Designing a minibinder against a YhcH/YjgK/YiaL family protein

How does a helical binder grip a surface where small nonpolar patches lie among charged side chains and exposed backbone? It must cover the greasy groups while finding partners for the polar ones it shields from water. This is the problem posed by a site, made mostly of strands and loops, on a YhcH/YjgK/YiaL family protein from Candidatus Colimorpha enterica. Every structure and binding outcome here is computed, not measured in a laboratory.

Target sequence: MINDRISNSGKYNAVNADFAKVFAFLAGIDGSTALGRYDISDTAYVNVAEGDTVPRSEGRFEAHDIYADIQYMICGREVIDVCDAEGLCVTVDNPAGDIKFLAEPADYAQAYLGEGWFAVLFPGEAHRPMTAPDGIPMHVKKAVAKIKIN

Starting 94-residue binder: MSKEELIDKLKKLREMIKKAGEGDVDIEELVELIEEIFDEFGELGSLNLSFKWIYYQFQMPHSPEEIEERIKKNQEQMLRSIDQAIKFLESELQ

This is the structural model for those sequences.
């Protein structure tokens, strides 16, 4: 998992060409950017969306097999809990959506996303997004980029 | 499936969530509609941020009574999440 400010994204451009393109797009958007899907390449896209953060107990760990995530905070704050998906019980498997939901792990790391911060989540990294840092729900606007790895 | 048809399903779900707070909703039909909407977002090539939370609330084995209790407890949050999903799709149609 990577957790950094968008101004530092250049350190990660060498992962592949789609990372550089997605980071350039993310650096150019703000609170006025229209909601919806933005196609970056044949193998990468970004959803600009709104949602409410929730208490940690109301979130769920998920993982992806095909796409890596770059989750970027435009407006608001969230915590993303992260762990290795290996050995976790799969509770829901939806191949069409490239998503599995997973049982609660014993331990996890945390990525904090304030405005202008991102997290990169690779396939095999289980994550619970949209946690309210103080347990109090708030409305957020964020970008969720998908980059095909597999 | 068209984005307009998906919006219509979301509007139907919104009305069912409102009625469930007042009683007398077919819980099996409600759960089936939630699963349909989730799969259709996946088929459009991206899952919706707000709708994932709704989908997950109904994926555990629960009695109809437990599902009704979850809807009553979370009704305002569910209605906001449905409206956020509609807003997302409407923005894409423009």
């Amino acid at each position: 998992m990577i957790n950094d400010r968008i101004s530092n994204s250049g350190k990660y451009n060498a992962v592949n060409a789609d990372f550089a393109k997605v980071f350039a797009f993310l650096a150019g958007i703000d609170g006025s950017t229209a909601l919806g899907r933005y196609d970056i390449s044949d193998t990468a896209y970004v959803n600009v969306a709104e949602g409410d953060t929730v208490p940690r107990s109301e979130g769920r760990f998920e993982a992806h097999d095909i796409y890596a995530d770059i989750q970027y905070m435009i407006c608001g704050r969230e915590v993303i809990d992260v762990c290795d998906a290996e050995g976790l019980c799969v509770t829901v498997d939806n191949p069409a959506g490239d998503i599995k939901f997973l049982a609660e792990p014993a331990d996890y790391a945390q990525a904090y996303l304030g405005e202008g911060w991102f997290a990169v989540l690779f396939p095999g990294e289980a994550h619970r997004p949209m946690t309210a840092p103080d347990g109090i729900p708030m409305h957020v606007k964020k970008a969720v980029a998908k980059i095909k790895i597999n | 499936m068209s984005k307009e048809e998906l919006i219509d399903k979301l509007k139907k779900l919104r009305e069912m969530i409102k009625k469930a707070g007042e009683g007398d909703v077919d819980i099996e039909e409600l759960v089936e509609l939630i699963e349909e909407i989730f799969d259709e977002f996946g088929e459009l090539g991206s899952l919706n941020l707000s709708f994932k939370w709704i989908y997950y609330q109904f994926q555990m084995p629960h009695s109809p009574e437990e599902i009704e209790e979850r809807i009553k407890k979370n009704q305002e949050q569910m209605l906001r999440s449905i409206d956020q999903a509609i807003k997302f799709l409407e923005s894409e149609l423009q």

Each variant is made from, and compared with, the best design so far, called the reference. Swaps are always in the binder, and target residues are labelled as such.

Problem. Binder loop residue L47 rests against target G97 and I99, and R80 in helix 4 forms a salt bridge with target D52. How should the L47N, R80F variant rank against the reference?

Solution. Far below it, by prediction. No reliable bound arrangement emerges. Losing a nonpolar contact, a charge pair or both may be responsible.

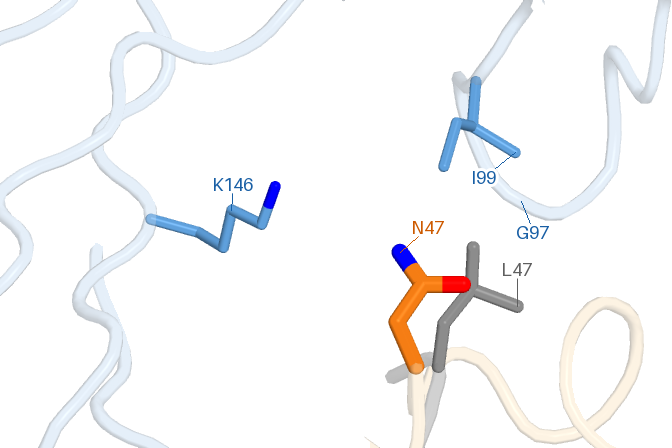
L47N near target G97 and I99, with the old side chain gray, the new one orange and target residues blue. Dashes in these pictures mark polar contacts in a single prediction; the text goes by what most predictions agree on, which may be fewer bonds.

Problem. Binder L44 in helix 2 grazes target R37, while F88 in helix 4 covers target G36, N47 and A49. Comment on whether L44F with F88Y favours or disfavours binding.

Solution. The pair strongly disfavours predicted binding. F44 finds no lasting partner, Y88 lies against target L35 instead, and binder D39 and G45 lose hydrogen bonds. Either larger side chain may disturb the fit.

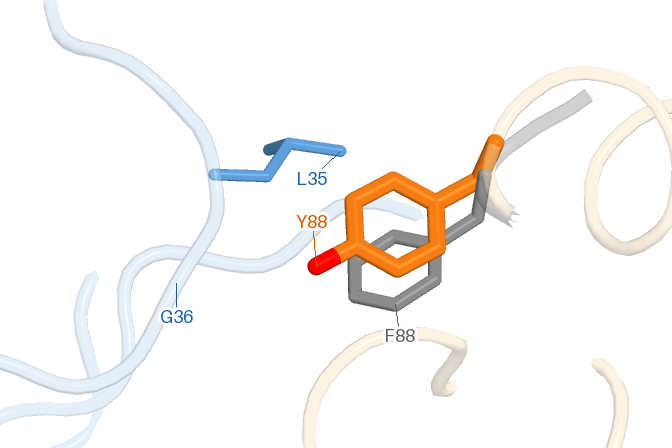
F88Y near target L35 and G36, with the old binder laid onto the new pose.

Problem. In binder helix 3, S50 hydrogen-bonds to the backbone of target E50, and K52 pairs with target E62. Would the S50Q, K52N variant outcompete the reference?

Solution. No, it is predicted to lose badly. Its placement is uncertain, but glutamine may be too long for serine's bond, and neutral asparagine cannot form a salt bridge.

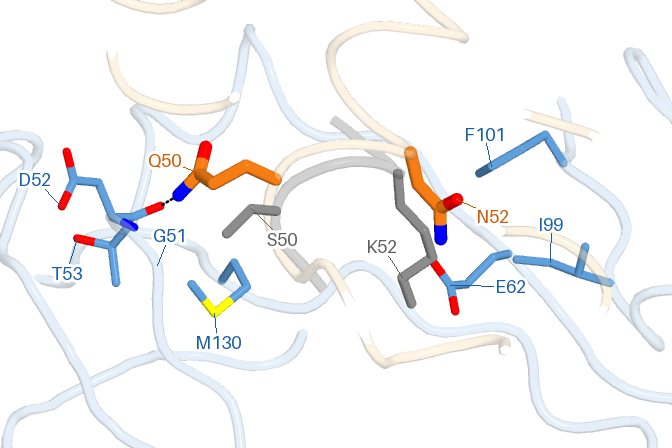
S50Q and K52N near target G51, D52 and E62.

Problem. Binder loop residue S46 hydrogen-bonds to target N47, and S91 in helix 4 touches target L35 and bonds to its backbone. Is the S46E, S91L variant worth pursuing?

Solution. No, its modelled binding is much worse. The binder shifts, E46 only brushes target N47 and A49, and L91 has no stable contact. One or both positions may lack room for a longer side chain.

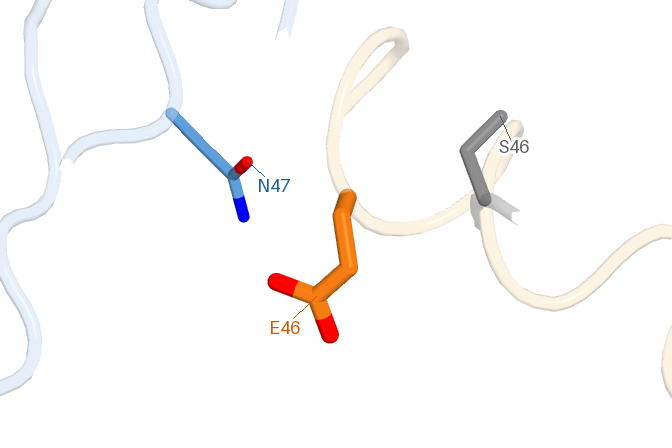
S46E near target N47, with the old binder laid onto the new pose.

Problem. Binder K52 pairs with target E62, and F88 covers target G36, N47 and A49. Where should the K52R, F88K variant rank?

Solution. Far below the reference in predicted binding, with no dependable placement. Arginine preserves the charge at 52, so suspicion falls more on trading a flat nonpolar ring for lysine, though neither swap is tested alone.

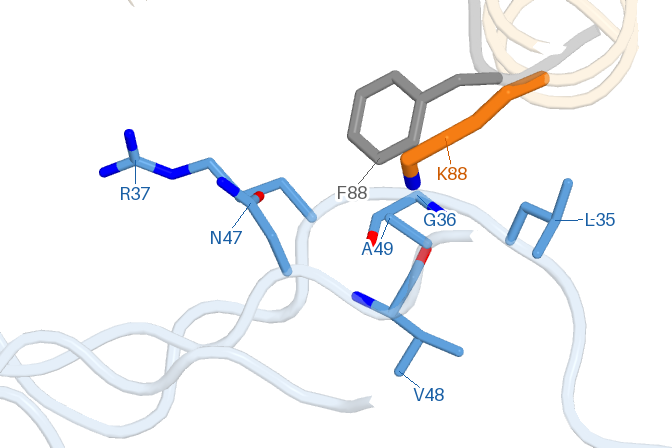
F88K near target G36, N47 and A49, with the variant laid onto the earlier pose.

Problem. Binder Q84 in helix 4 touches target G51 and hydrogen-bonds to target D52 and H139, while S91 holds target L35. Do Q84R and S91G together favour or disfavour binding?

Solution. They strongly disfavour it in the prediction. R84 pairs with target D52 and still bonds to target H139, but G91 loses contact and binder E92 loses its bond to the target backbone. Glycine may loosen this end of the helix.

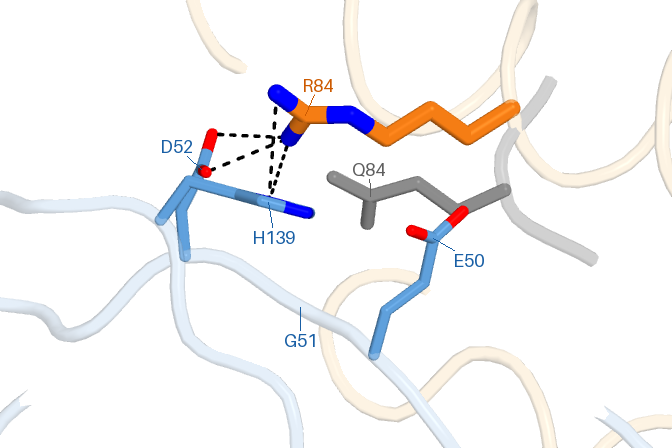
Q84R near target E50, D52 and H139.

Problem. Binder Y56 in helix 3 leans on target R60 and F101, and Q84 bonds to target D52 and H139. Would the Y56I, Q84N variant outcompete the reference?

Solution. Yes, the prediction suggests so, and it becomes the reference. I56 keeps both partners, N84 makes only faint contacts, and binder K52 settles against target E62 and F101. Smaller side chains may let neighbours seat better, but neither swap can claim the credit alone.

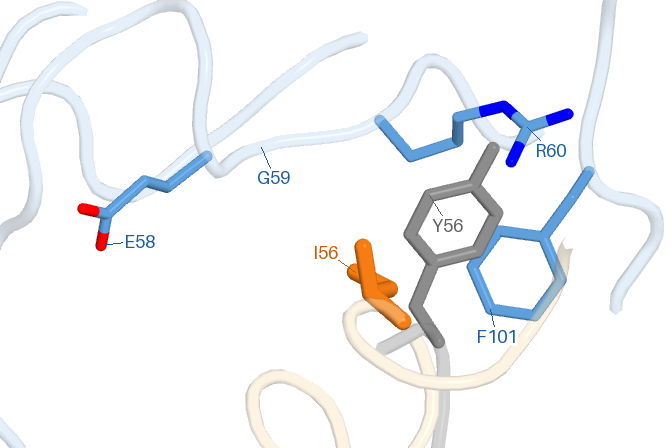
Y56I near target R60 and F101.

Problem. Binder D39 in helix 2 hydrogen-bonds to target N94, and E92 in helix 4 touches target G36 and bonds to the backbone of target R37. Is the D39G, E92R variant worth pursuing?

Solution. No, it is expected to bind much worse. Both bonds vanish, the binder shifts, and its F38 leaves target N94, I99 and F101. One or both acids probably help hold the alignment.

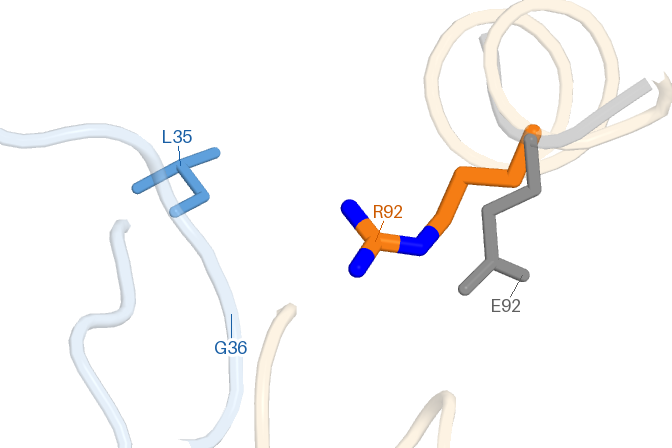
E92R near target L35 and G36, with the old binder laid onto the new pose.

Problem. Binder L49 in helix 3 nestles among target A49, E50, M130 and K142, and K87 in helix 4 touches target L35 and pairs with target E50. How should the L49Q, K87E variant rank?

Solution. Far below the reference, as computed. Q49 makes only glancing contacts, and E87 keeps target L35 but loses the salt bridge. Poorer packing and repulsion between acids could both contribute.

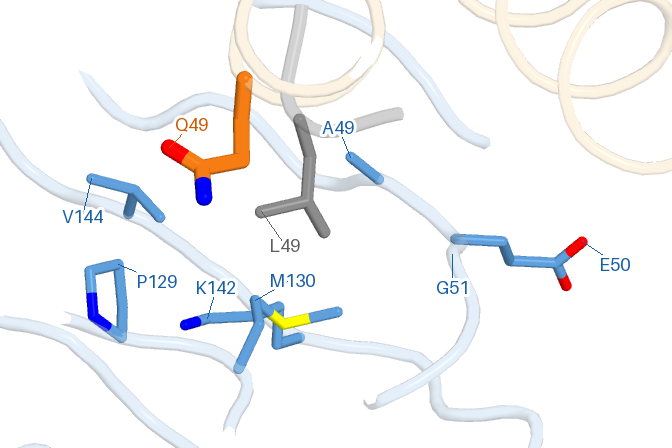
L49Q near target A49, M130 and K142.

Problem. Binder Y55 in helix 3 lies against target F101, and N84 skims target E50, G51 and H139. Comment on whether Y55R with N84L favours or disfavours binding.

Solution. The pair strongly disfavours modelled binding. L84 meets target H139, but R55 has no lasting partner, and the binder shifts, dislodging its F38. Losing the ring beside target F101 is a plausible cause.

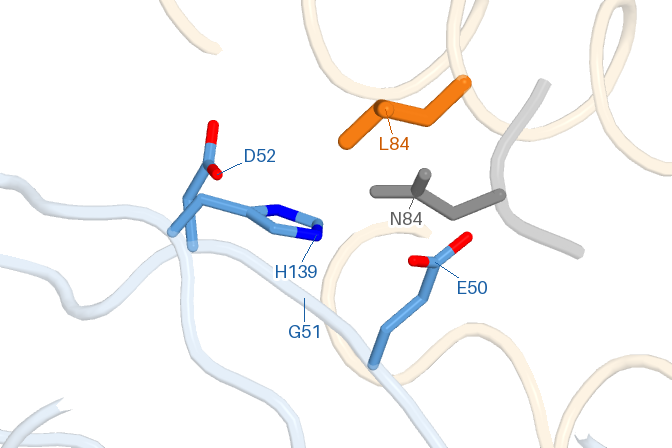
N84L near target E50, G51 and H139.

Problem. Binder L44 grazes target R37, and Q77 in helix 4 lightly touches target D52, T53, V54 and E58. Would the L44K, Q77R variant outcompete the reference?

Solution. Yes, it is predicted to, and both swaps carry forward. R77 forms a salt bridge with target E58, and the backbone of K44 bonds to target R37, although binder G45 loses its bond to target Y45. The new polar contacts may outweigh that loss.

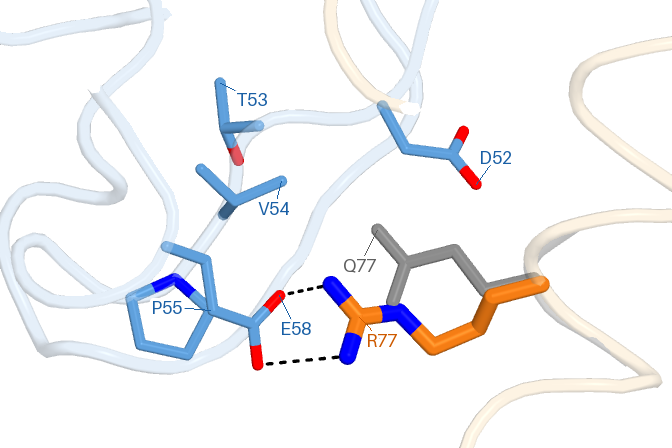
Q77R near target D52, V54 and E58.

Problem. Binder L49 now contacts target A49 and K142, while N74 in helix 4 has no consistent partner. Is the L49F, N74R variant worth pursuing?

Solution. Yes, predicted binding improves, making this the reference. F49 spreads across target A49, E50, G51, M130 and K142, and R74 pairs with target E58. Fuller packing and added charge attraction may both help.

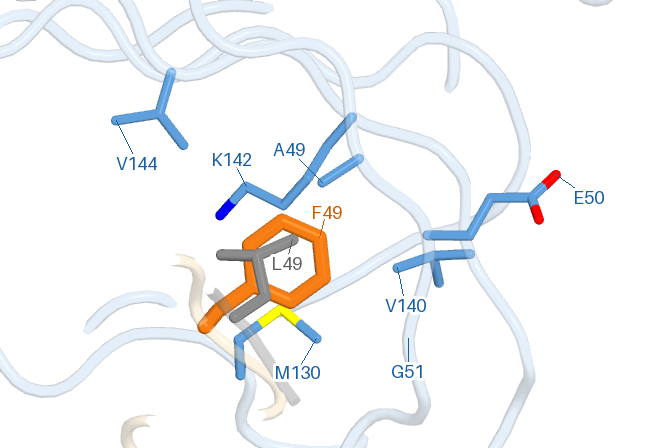
L49F near target A49, M130 and K142.

Problem. Binder I67 in helix 4 has no lasting target contact, while E92 touches target G36 and bonds to the backbone of target R37. Where should the I67A, E92V variant rank?

Solution. Far below the reference, by prediction. A67 also lacks a partner, V92 merely brushes the target, and binder W53 loses a hydrogen bond to target E58. Valine's side chain cannot replace glutamate's bond, and alanine might weaken the binder's own fold.

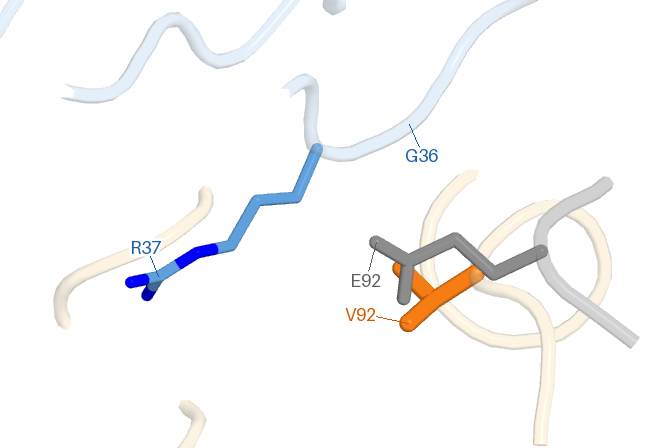
E92V near target G36 and R37.

Problem. Binder S81 in helix 4 has no regular partner, and E92 bonds to the backbone of target R37. Does S81M with E92V favour or disfavour binding?

Solution. It disfavours predicted binding. M81 reaches target G51 and D52, and V92 touches target G36, but this packing apparently fails to repay the lost bond at 92.

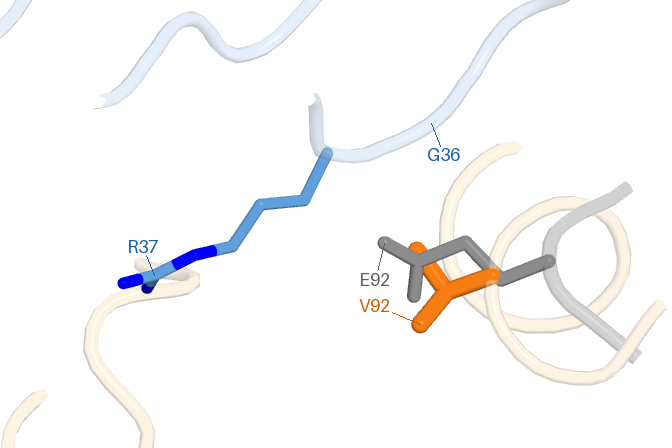
E92V beside target G36 and R37.

Problem. Binder G42 in helix 2 skims target A96 and G97, and W53 in helix 3 covers target V54 and E58, bonding to the latter. Would the G42L, W53Q variant outcompete the reference?

Solution. Plausibly not; they are evenly matched in the prediction, and the reference stays. L42 gains target N94, G97 and I99, while Q53 keeps only target V54 and binder F38 and D39 lose contacts. Gains and losses may cancel.

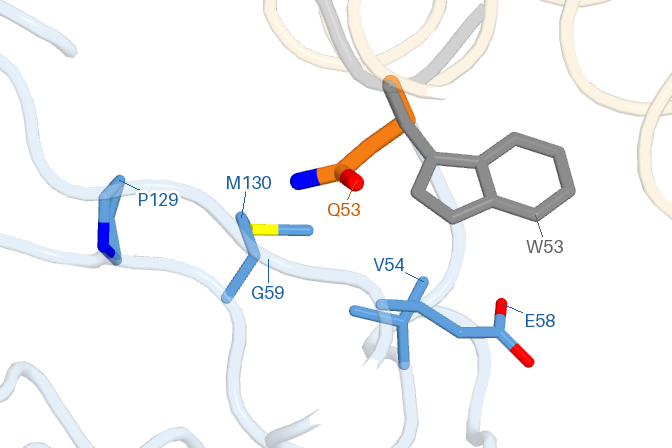
W53Q near target V54 and E58.

Problem. Neither binder loop residue M60 nor I67 touches the target consistently. Is the M60L, I67A variant worth pursuing?

Solution. No, computed binding is much worse. L60 meets target R60 and binder W53 loses its bond to target E58, which hardly explains so large a drop. Both variants containing I67A fare badly, hinting at a structural role for I67.

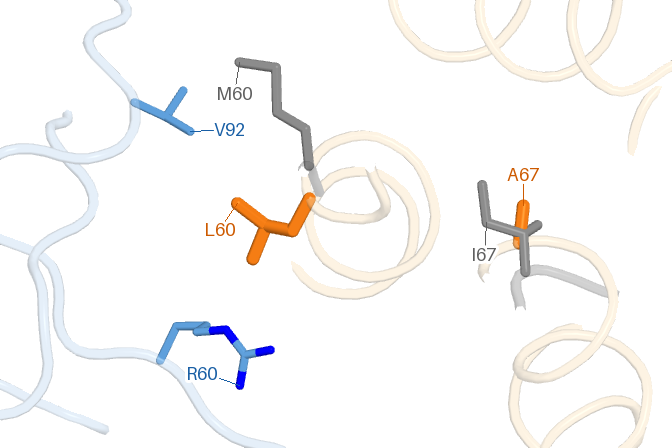
M60L and I67A with target R60 and V92.

Problem. Binder loop residue Q59 grazes target V92, and S91 touches and bonds to target L35. How should the Q59V, S91A variant rank?

Solution. About level in predicted binding, so the reference stays. V59 loses contact, A91 still touches target L35, and binder M60 reaches target R60. Given the leucine and glycine variants, a small side chain at 91 may matter more than its hydrogen bond.

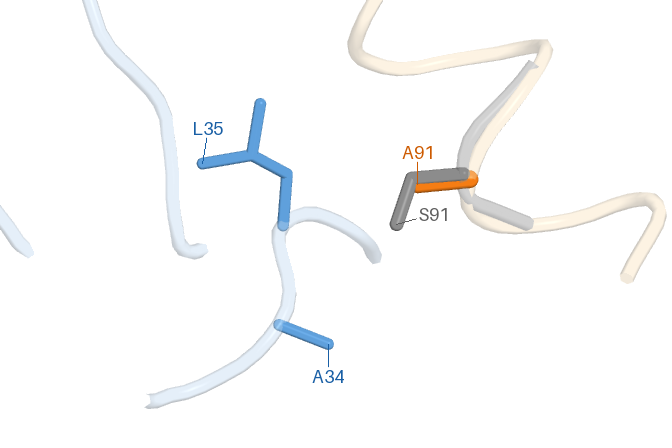
S91A near target A34 and L35.

The best design carries L44K, L49F, Y56I, N74R, Q77R and Q84N. It is predicted to bind far better than the start, with a confidently modelled interface.

Final binder: MSKEELIDKLKKLREMIKKAGEGDVDIEELVELIEEIFDEFGEKGSLNFSFKWIYIQFQMPHSPEEIEERIKKRQERMLRSIDNAIKFLESELQ

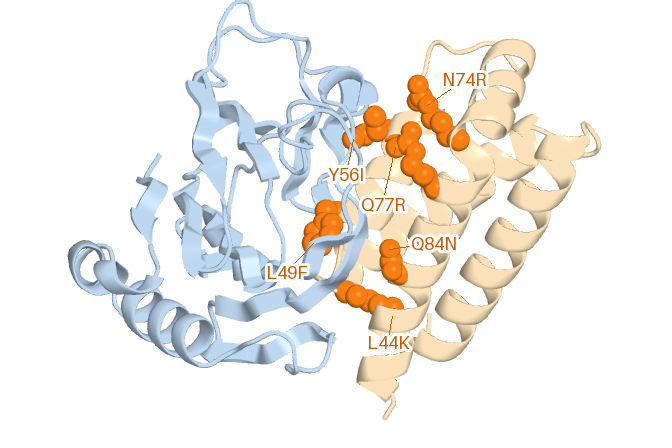
The final complex, with the target pale blue, the binder pale orange and side chains that differ from the start as orange spheres.

What does this target want? Because swaps come in pairs, individual roles remain inferences. The predictions favour broad nonpolar side chains: binder F49 against target A49 and M130, F88 over target G36 and N47, and F38, Y55 and I56 around target F101. They also favour positive charges facing the target's acids: binder K52 with target E62, R74 and R77 with target E58, R80 with target D52, and K87 with target E50. Hydrogen bonds from binder D39, S50 and E92, and from the backbone at 44 and 45, appear to hold the alignment.

The predictions lean towards small side chains at binder positions 46, 50 and 91, though not glycine at 91, and a compact polar one at 84. They argue against making 47, 49 or 88 polar, breaking the salt bridges, replacing E92 with valine or arginine, or trimming I67, even though it makes no lasting contact with the target.